Designing a nanobody against a DUF2695 domain-containing protein

How does a binder cover a surface where oily and charged side chains lie side by side? This site on a DUF2695 domain-containing protein from Pseudomonadota spreads aromatic rings, leucines, small hydroxyl groups and acidic residues over helices and loops. Burying the nonpolar groups is generally favorable, but polar groups that lose their water need new partners.

The target sequence is: MKTALGSRVAFMKTEDRNRKNAWKAQQRQEAQSAFPLSNVLLESLFQSVETRVENEGCDHTYRFTSGWLSDHQLASTPVLDWLAEHGGFCDCEVVANARDHWEQNK

The starting binder, a nanobody (VHH), is: QVQLVESGGGLVQPGGSLRLSCAASGFTFSDYIMNWYRQVPGQGLEWVTSILPSGLTRYADSVKGRFTVSRDNPKSTVSLQMNSLKPEDTGVYYCMAMHSSNGDDRHWGQGTQVTVSS

Predicted complex (target, then binder):
């Protein structure tokens, strides 16, 4: 009678991958629940800020981000806090860091 | 009438400490991101730290671990605790307020001199 040792090792590797995948899915869901705006609005924000930074440069402030929020009549605090929590403390960091977080989890 | 008044600068030996304060009036302080900048002799204006209305902070690499920014929204003040001061920290320190929903709405103080010298 063949031992099932090889099958047990393959089963254990599959279970480890399944646990890893479940953990990643939960992290993504938790990130999505914290998004302060819809994906449509966040894409608009990031594209608008990127265009302004490319054309005019970044002055280490939220100049363009805050302008976009005002143009859309959105409260600034929940959006700016979320951006800052994900490495976006100025317009160029919003595009470079906070956008990457959003793209990985949207 | 919008006003930002820095205070607390002075002469201190290397390794010493100073606490800067910026008193604000004429605007709704809790709507503004507060910032510290410094003008170092022979160099341009350098961003030092920012604090959001929520209290979240960011620091320049050159001051991390030595400087702490804080704000008191009811008193309309922002403070900068500067520890382990180095001669490189010598300069005029400015506070700047920027509206969190209008980046063109920004105000500067007149600055306070910090001199770190043995």
């Amino acid at each position: 009678m063949k031992t099932a040792l090889g099958s047990r090792v393959a089963f254990m590797k599959t279970e480890d991958r399944n646990r890893k995948n479940a953990w990643k899915a939960q992290q993504r869901q938790e990130a999505q629940s914290a998004f302060p705006l819809s994906n449509v609005l966040l894409e608009s924000l990031f594209q608008s800020v990127e265009t302004r930074v490319e054309n005019e440069g970044c002055d280490h402030t939220y100049r363009f981000t805050s302008g976009w929020l005002s143009d859309h009549q959105l409260a600034s605090t929940p959006v700016l806090d979320w951006l800052a929590e994900h490495g976006g403390f100025c317009d160029c960091e919003v595009v470079a860091n906070a956008r990457d977080h959003w793209e990985q989890n949207k | 009438q919008v006003q930002l008044v820095e205070s607390g600068g002075g002469l201190v030996q290397p390794g010493g400490s100073l606490r800067l304060s910026c008193a604000a009036s004429g605007f709704t302080f809790s709507d503004y991101i507060m910032n510290w900048y410094r003008q170092v002799p022979g160099q341009g204006l350098e961003w030092v730290t920012s604090i959001l209305p929520s209290g979240l902070t960011r620091y320049a690499d050159s001051v991390k671990g030595r400087f702490t920014v804080s704000r008191d929204n009811p008193k309309s003040t922002v403070s900068l605790q500067m520890n382990s001061l180095k001669p490189e920290d010598t300069g005029v320190y400015y506070c700047m307020a920027m509206h969190s929903s209008n980046g063109d709405d920004r105000h500067w103080g007149q600055g306070t001199q910090v001199t770190v010298s043995s």

All structures here are computer models of the two proteins together, and the binding outcomes are predicted from them, not measured. Residues are numbered sequentially along each chain, without an antibody numbering scheme, and CDR1, CDR2 and CDR3 are the nanobody's binding loops. Each variant is made by mutating the working design, the best binder so far, and is compared with it.

1. Problem: Does Ser54 to Gly, in CDR2, disrupt the binder's association with the target? Solution: Yes, association is predicted to weaken. Ser54 hydrogen bonds to the target's Asp81, whereas glycine has no hydroxyl and keeps no steady contact. The hydrogen bond from binder Ser101 to target Ser76 also disappears, so the effect may reach beyond CDR2. Ser54 stays.

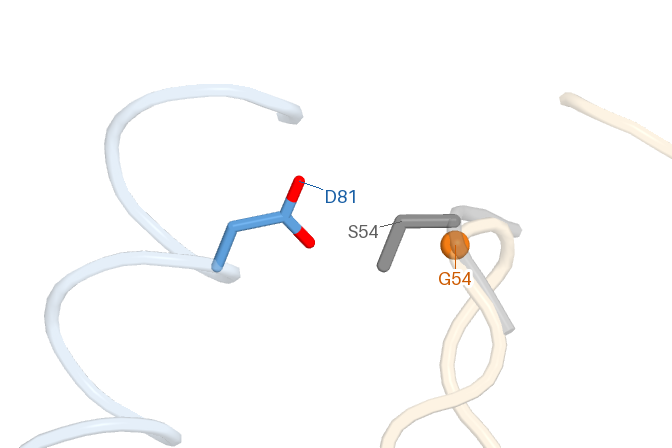
Ser54 to Gly is shown beside target Asp81, with the old side chain in gray, the new residue in orange and the target in blue. The close-ups each come from a single predicted structure, whose polar contacts are dashed; the description keeps to bonds found in a majority of the models.

2. Problem: What is Arg58 to Phe, in CDR2, likely to do to binding? Solution: Likely diminish it greatly. Arg58 lies against the target's Phe89 and forms a salt bridge with its Glu93. The variant has no reliable modelled position on the target. A phenyl ring could in principle meet Phe89, but it cannot pair with a carboxylate, which may explain the loss. Arg58 stays.

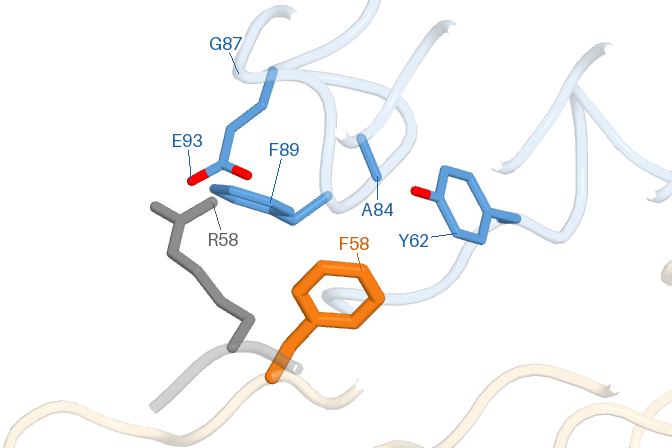
Arg58 to Phe is shown with target Tyr62, Ala84, Gly87, Phe89 and Glu93.

3. Problem: Is the binder worse than the working design after Thr57 to Trp and Arg58 to Val, both in CDR2? Solution: Yes, it is predicted to bind far worse, and no clear arrangement of the complex emerges. Thr57 only grazes target Phe89, while valine has neither the reach nor the charge that Arg58 offers target Glu93. Losing that salt bridge is a plausible cause, though the bulky tryptophan may contribute. Neither mutation is kept.

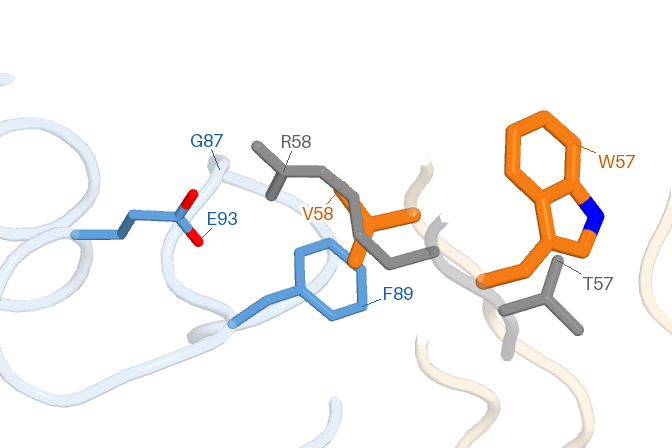
Thr57 to Trp and Arg58 to Val appear with target Gly87, Phe89 and Glu93.

4. Problem: Do Leu56 to Asn in CDR2 and Ser101 to Val in CDR3 disrupt association? Solution: Yes, severe disruption is predicted. In the working design, Leu56 rests against target Asp81 and Ser101 hydrogen bonds to target Ser76. The mutations make the first side chain polar and remove the hydroxyl from the second. The variant cannot be placed with confidence, and the two effects cannot be separated. Both mutations are dropped.

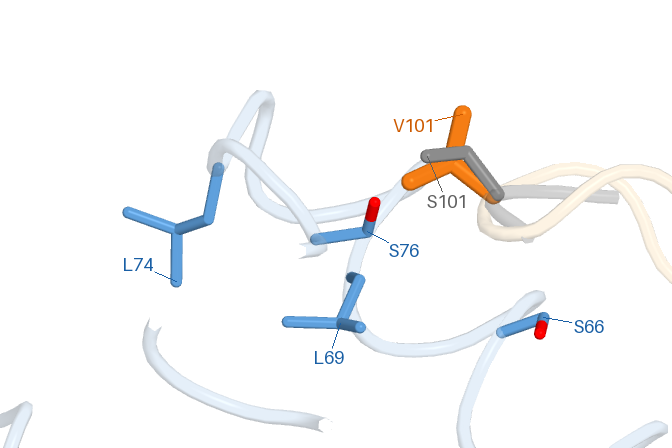
Ser101 to Val is shown among target Ser66, Leu69, Leu74 and Ser76.

5. Problem: What is Leu52 to Tyr, in CDR2, likely to do to binding? Solution: Likely weaken it sharply. Leu52 nestles among the target's Tyr62, Leu80 and Phe89, a largely hydrophobic cluster. With tyrosine, the model finds no convincing fit. The rigid ring may be too large for this space, and its hydroxyl may lack a partner. Leu52 stays.

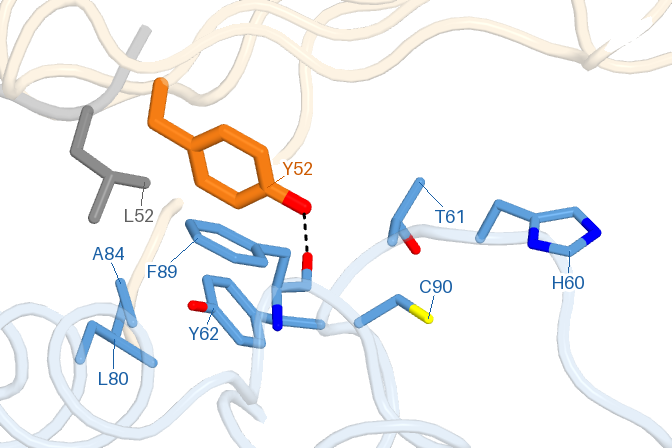
Leu52 to Tyr is shown with target residues including Tyr62, Leu80 and Phe89.

6. Problem: Is the binder worse after Gly103 to Gln, in CDR3? Solution: Yes, it is expected to bind worse. The backbone of Gly103 hydrogen bonds to target Ser66. Glutamine gives up that bond and leans on target Arg63 instead. Glycine may allow a loop shape that presents the backbone to the serine, and the new contact apparently does not make up for it. Gly103 stays.

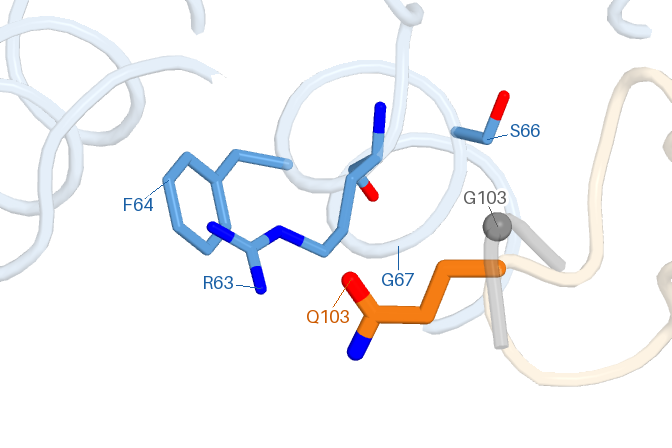
Gly103 to Gln appears with target Arg63, Phe64, Ser66 and Gly67.

7. Problem: Do Ile33 to Leu in CDR1 and Ser54 to Asn in CDR2 disrupt association? Solution: Yes, predicted association is much poorer, with no dependable binding geometry. Ile33 sits against target Tyr62, and Ser54 bonds to target Asp81. Leucine is still hydrophobic and asparagine can still donate a hydrogen bond, so shape or length probably matters at one or both positions. The working design is unchanged.

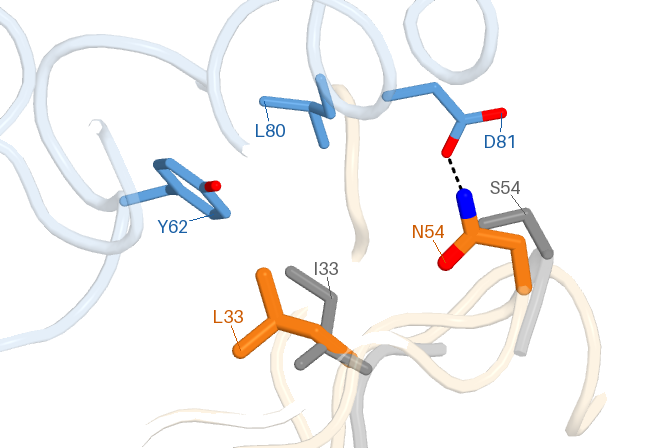
Ile33 to Leu and Ser54 to Asn are shown with target Tyr62, Leu80 and Asp81.

8. Problem: What are Leu52 to Phe and Leu56 to Ile, both in CDR2, likely to do to binding? Solution: Likely reduce it greatly. Leu52 meets the target's hydrophobic cluster and Leu56 its Asp81, but the variant's placement is too uncertain to assign new contacts. Phenylalanine has no hydroxyl, so ring bulk could explain both this result and the one for Tyr52. The branching of Ile56 close to the backbone could also be responsible. Both leucines remain.

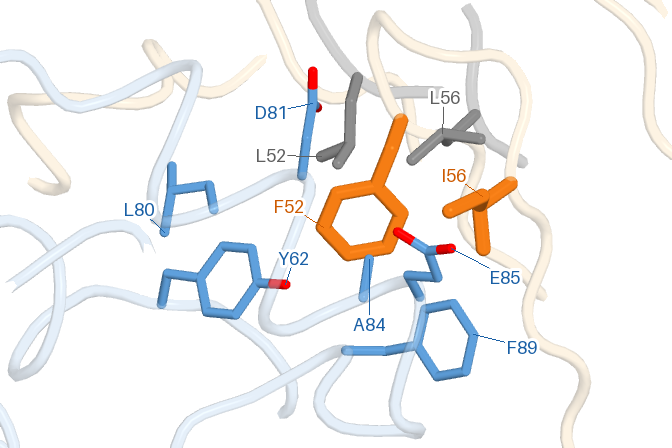
Leu52 to Phe and Leu56 to Ile appear with target residues including Tyr62, Leu80, Asp81 and Phe89.

9. Problem: Is the binder worse after Thr57 to Arg in CDR2 and Arg106 to Gly in CDR3? Solution: Yes, its computed binding is far worse, and the complex is poorly defined. Arg106 forms a salt bridge with target Asp59 and a hydrogen bond with target Thr61, although it lies near the like charge of target Arg63. Glycine removes attraction and repulsion together. The lost attraction may dominate, but the new arginine at position 57, on the edge of target Phe89, could also hurt. Neither mutation is kept.

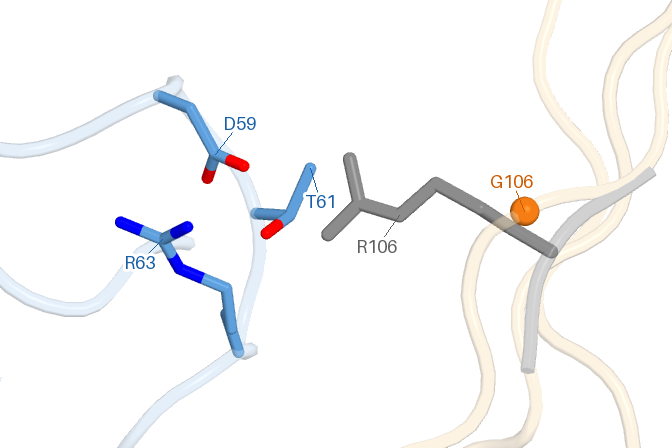
Arg106 to Gly is overlaid on the working design's pose, with target Asp59, Thr61 and Arg63.

10. Problem: Do Leu52 to Trp in CDR2 and Ser100 to Leu in CDR3 disrupt association? Solution: Yes, the prediction is a large loss, with no trustworthy bound structure. Tryptophan brings a still larger ring to the position facing target Tyr62, Leu80 and Phe89, and leucine cannot reproduce the hydrogen bond from Ser100 to target Ser76. Crowding would fit all three aromatic replacements of Leu52, though only tyrosine is tested alone. Both mutations are discarded.

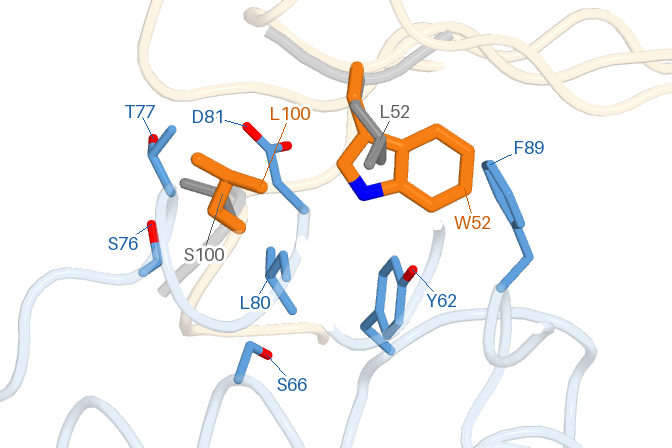
Leu52 to Trp and Ser100 to Leu are overlaid on the working design's pose, with target residues including Tyr62, Ser76, Leu80 and Phe89.

11. Problem: What are Leu56 to Phe in CDR2 and His99 to Phe in CDR3 likely to do to binding? Solution: Likely diminish it severely. Leu56 touches target Asp81, while His99 only brushes target Ser66. The variant settles into no clear position. A ring may fit poorly beside the aspartate, or histidine may help shape CDR3, but the contacts do not decide the matter. The working design stands.

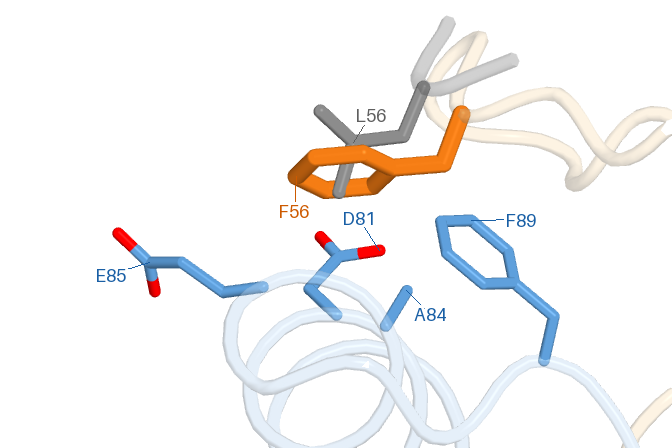
Leu56 to Phe is shown with target Asp81, Ala84, Glu85 and Phe89.

12. Problem: Is the binder worse after Ser101 to Thr, in CDR3? Solution: No, it is predicted to bind better. Ser101 hydrogen bonds to target Ser76, whereas threonine makes a packing contact with the same residue. Threonine adds a methyl group, which suggests that filling space here can be worth more than that particular bond. Thr101 enters the working design.

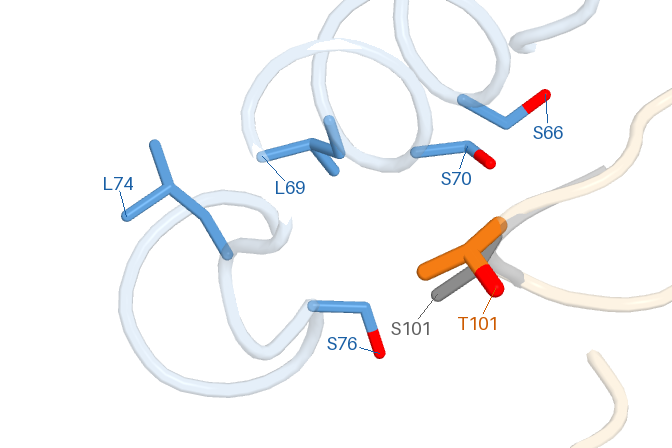
Ser101 to Thr appears among target Ser66, Leu69, Ser70, Leu74 and Ser76.

13. Problem: Does Ile33 to Tyr, in CDR1, disrupt association? Solution: Yes, modelled association is badly disrupted. Isoleucine offers a compact nonpolar surface to the ring of target Tyr62, and with tyrosine in its place no credible complex is found. The longer, more polar side chain may not fit between the proteins. Ile33 stays.

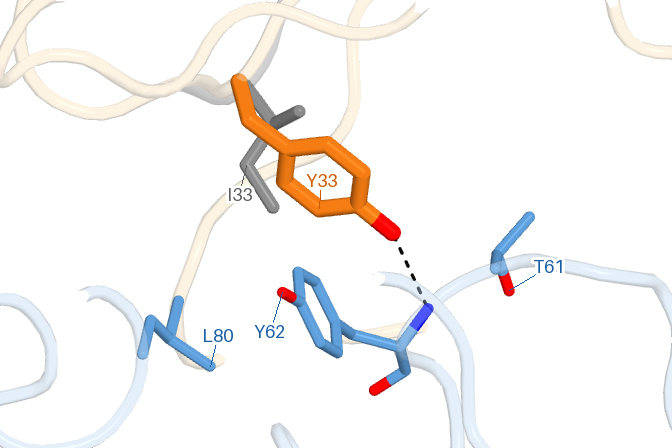
Ile33 to Tyr is shown with target Thr61, Tyr62 and Leu80.

14. Problem: What are Met98 to Tyr and Ser100 to Thr, both in CDR3, likely to do to binding? Solution: Likely enhance it. Tyr98 preserves methionine's contacts with target Thr61 and Tyr62 and adds a hydrogen bond to the Tyr62 backbone. Thr100 retains the bond to target Ser76 and also reaches target Leu80. Elsewhere, binder Thr101 loosens its contact with Ser76, and binder Arg106 is no longer close to target Arg63. Each mutation adds an interaction while keeping the old ones, so either or both may account for the gain. Both are carried forward.

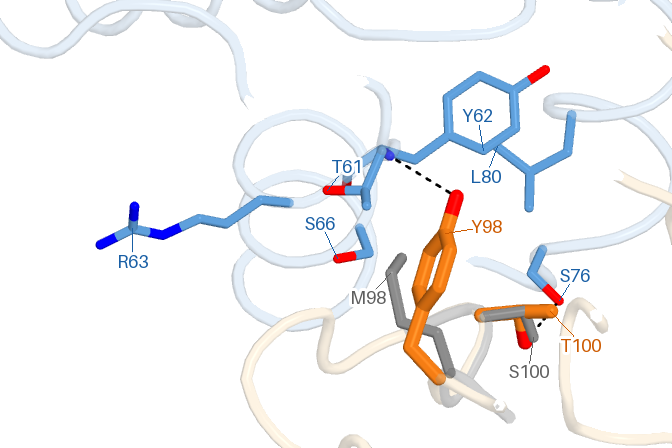
Met98 to Tyr and Ser100 to Thr appear with target residues including Thr61, Tyr62, Ser76 and Leu80.

15. Problem: Is the binder worse after Leu56 to Met in CDR2 and Thr101 to Leu in CDR3? Solution: No, it is expected to bind better. In the working design, Leu56 contacts target Asp81 and Phe89. The flexible methionine leaves Phe89 and lies along the target's helical Asp81, Ala84 and Glu85. Thr101 only skims its surroundings, whereas leucine settles against target Leu69, Ser70 and Ser76. Longer nonpolar side chains plausibly cover these surfaces better, although their separate contributions are unknown. Both join the working design.

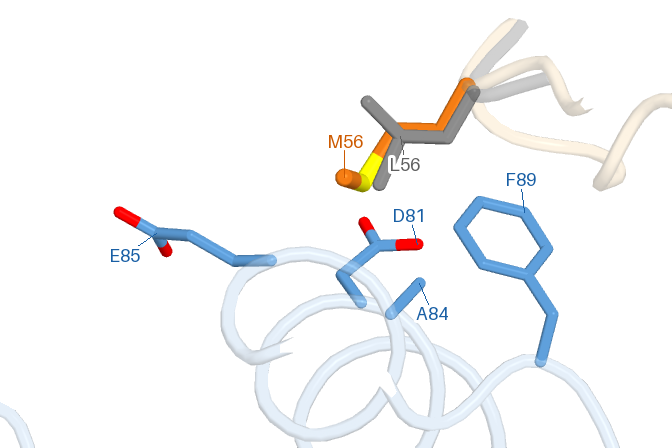
Leu56 to Met is shown with target Asp81, Ala84, Glu85 and Phe89.

16. Problem: Do Thr57 to Leu in CDR2 and Leu101 to Ser in CDR3 disrupt association? Solution: Yes, predicted association falls steeply. Leu57, like threonine, scarcely reaches target Phe89. Ser101 loses leucine's hold on target Leu69, Ser70 and Ser76 and does not regain its original hydrogen bond. The bond from binder Thr100 to target Ser76 also goes, as does a salt bridge from binder Asp104 to target Arg63. Leu101 may therefore steady much of CDR3, though an effect of Leu57 is not excluded. Neither mutation is kept.

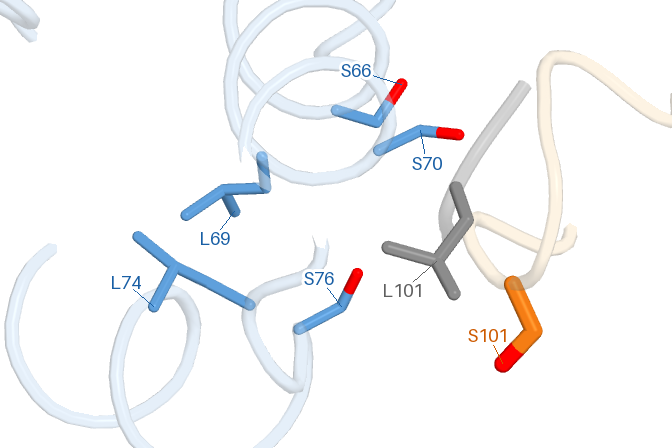
Leu101 to Ser appears among target Ser66, Leu69, Ser70, Leu74 and Ser76.

17. Problem: What are Ile33 to Pro in CDR1 and Arg58 to Asn in CDR2 likely to do to binding? Solution: Likely diminish it greatly, and the binder's position becomes uncertain. Proline constrains the backbone where Ile33 meets target Tyr62. Asparagine is short and neutral, a poor substitute for an arginine that spans target Phe89 and Glu93. Mutations at each position alone are also unfavorable, so either change may suffice. Both are dropped.

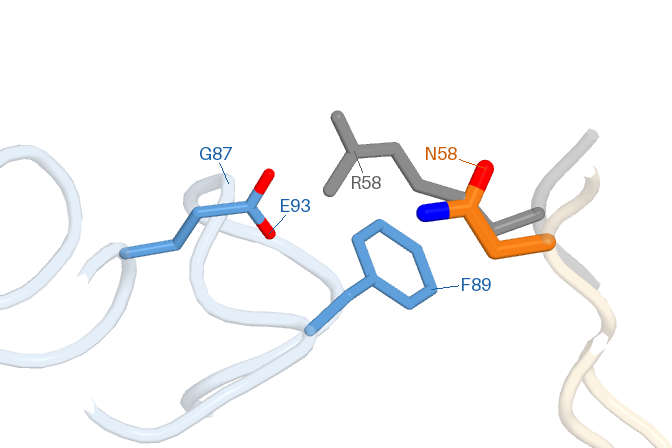
Arg58 to Asn is shown with target Gly87, Phe89 and Glu93.

The best design overall is variant 15, which is predicted to bind far better than the starting nanobody and has a confidently modelled interface. It differs from the start by Leu56 to Met, Met98 to Tyr, Ser100 to Thr and Ser101 to Leu.

Its sequence is: QVQLVESGGGLVQPGGSLRLSCAASGFTFSDYIMNWYRQVPGQGLEWVTSILPSGMTRYADSVKGRFTVSRDNPKSTVSLQMNSLKPEDTGVYYCMAYHTLNGDDRHWGQGTQVTVSS

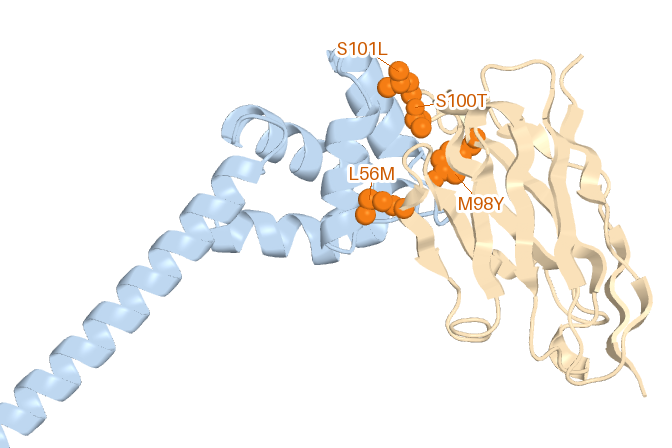
The whole final complex shows the target in pale blue and the binder in pale orange, with side chains that differ from the start as orange spheres.

For this target, the predictions favor compact aliphatic side chains against the hydrophobic cluster, with binder Ile33 on target Tyr62 and binder Leu52 on target Leu80 and Phe89. Around it they favor complementary polar groups: the binder's Arg58 and Arg106 pair with the target's Glu93 and Asp59, and its small Ser54 bonds to target Asp81. Binder Asp104 pairs with target Arg63 in the model, though no variant tests it.

The predicted gains come from modest enlargements. The favored binder has a flexible nonpolar chain at 56, an aromatic hydrogen bond donor at 98, a hydroxyl with an adjacent methyl at 100 and a leucine at 101. These residues arrive in pairs, so their individual worth remains uncertain.

The predictions argue against aromatic rings at binder positions 33 and 52, removing the charge at 58 or the hydroxyl at 54, and trading the backbone hydrogen bond of Gly103 for a side-chain contact. Larger residues at 57 and removal of Arg106 also call for caution, though they appear only alongside other mutations.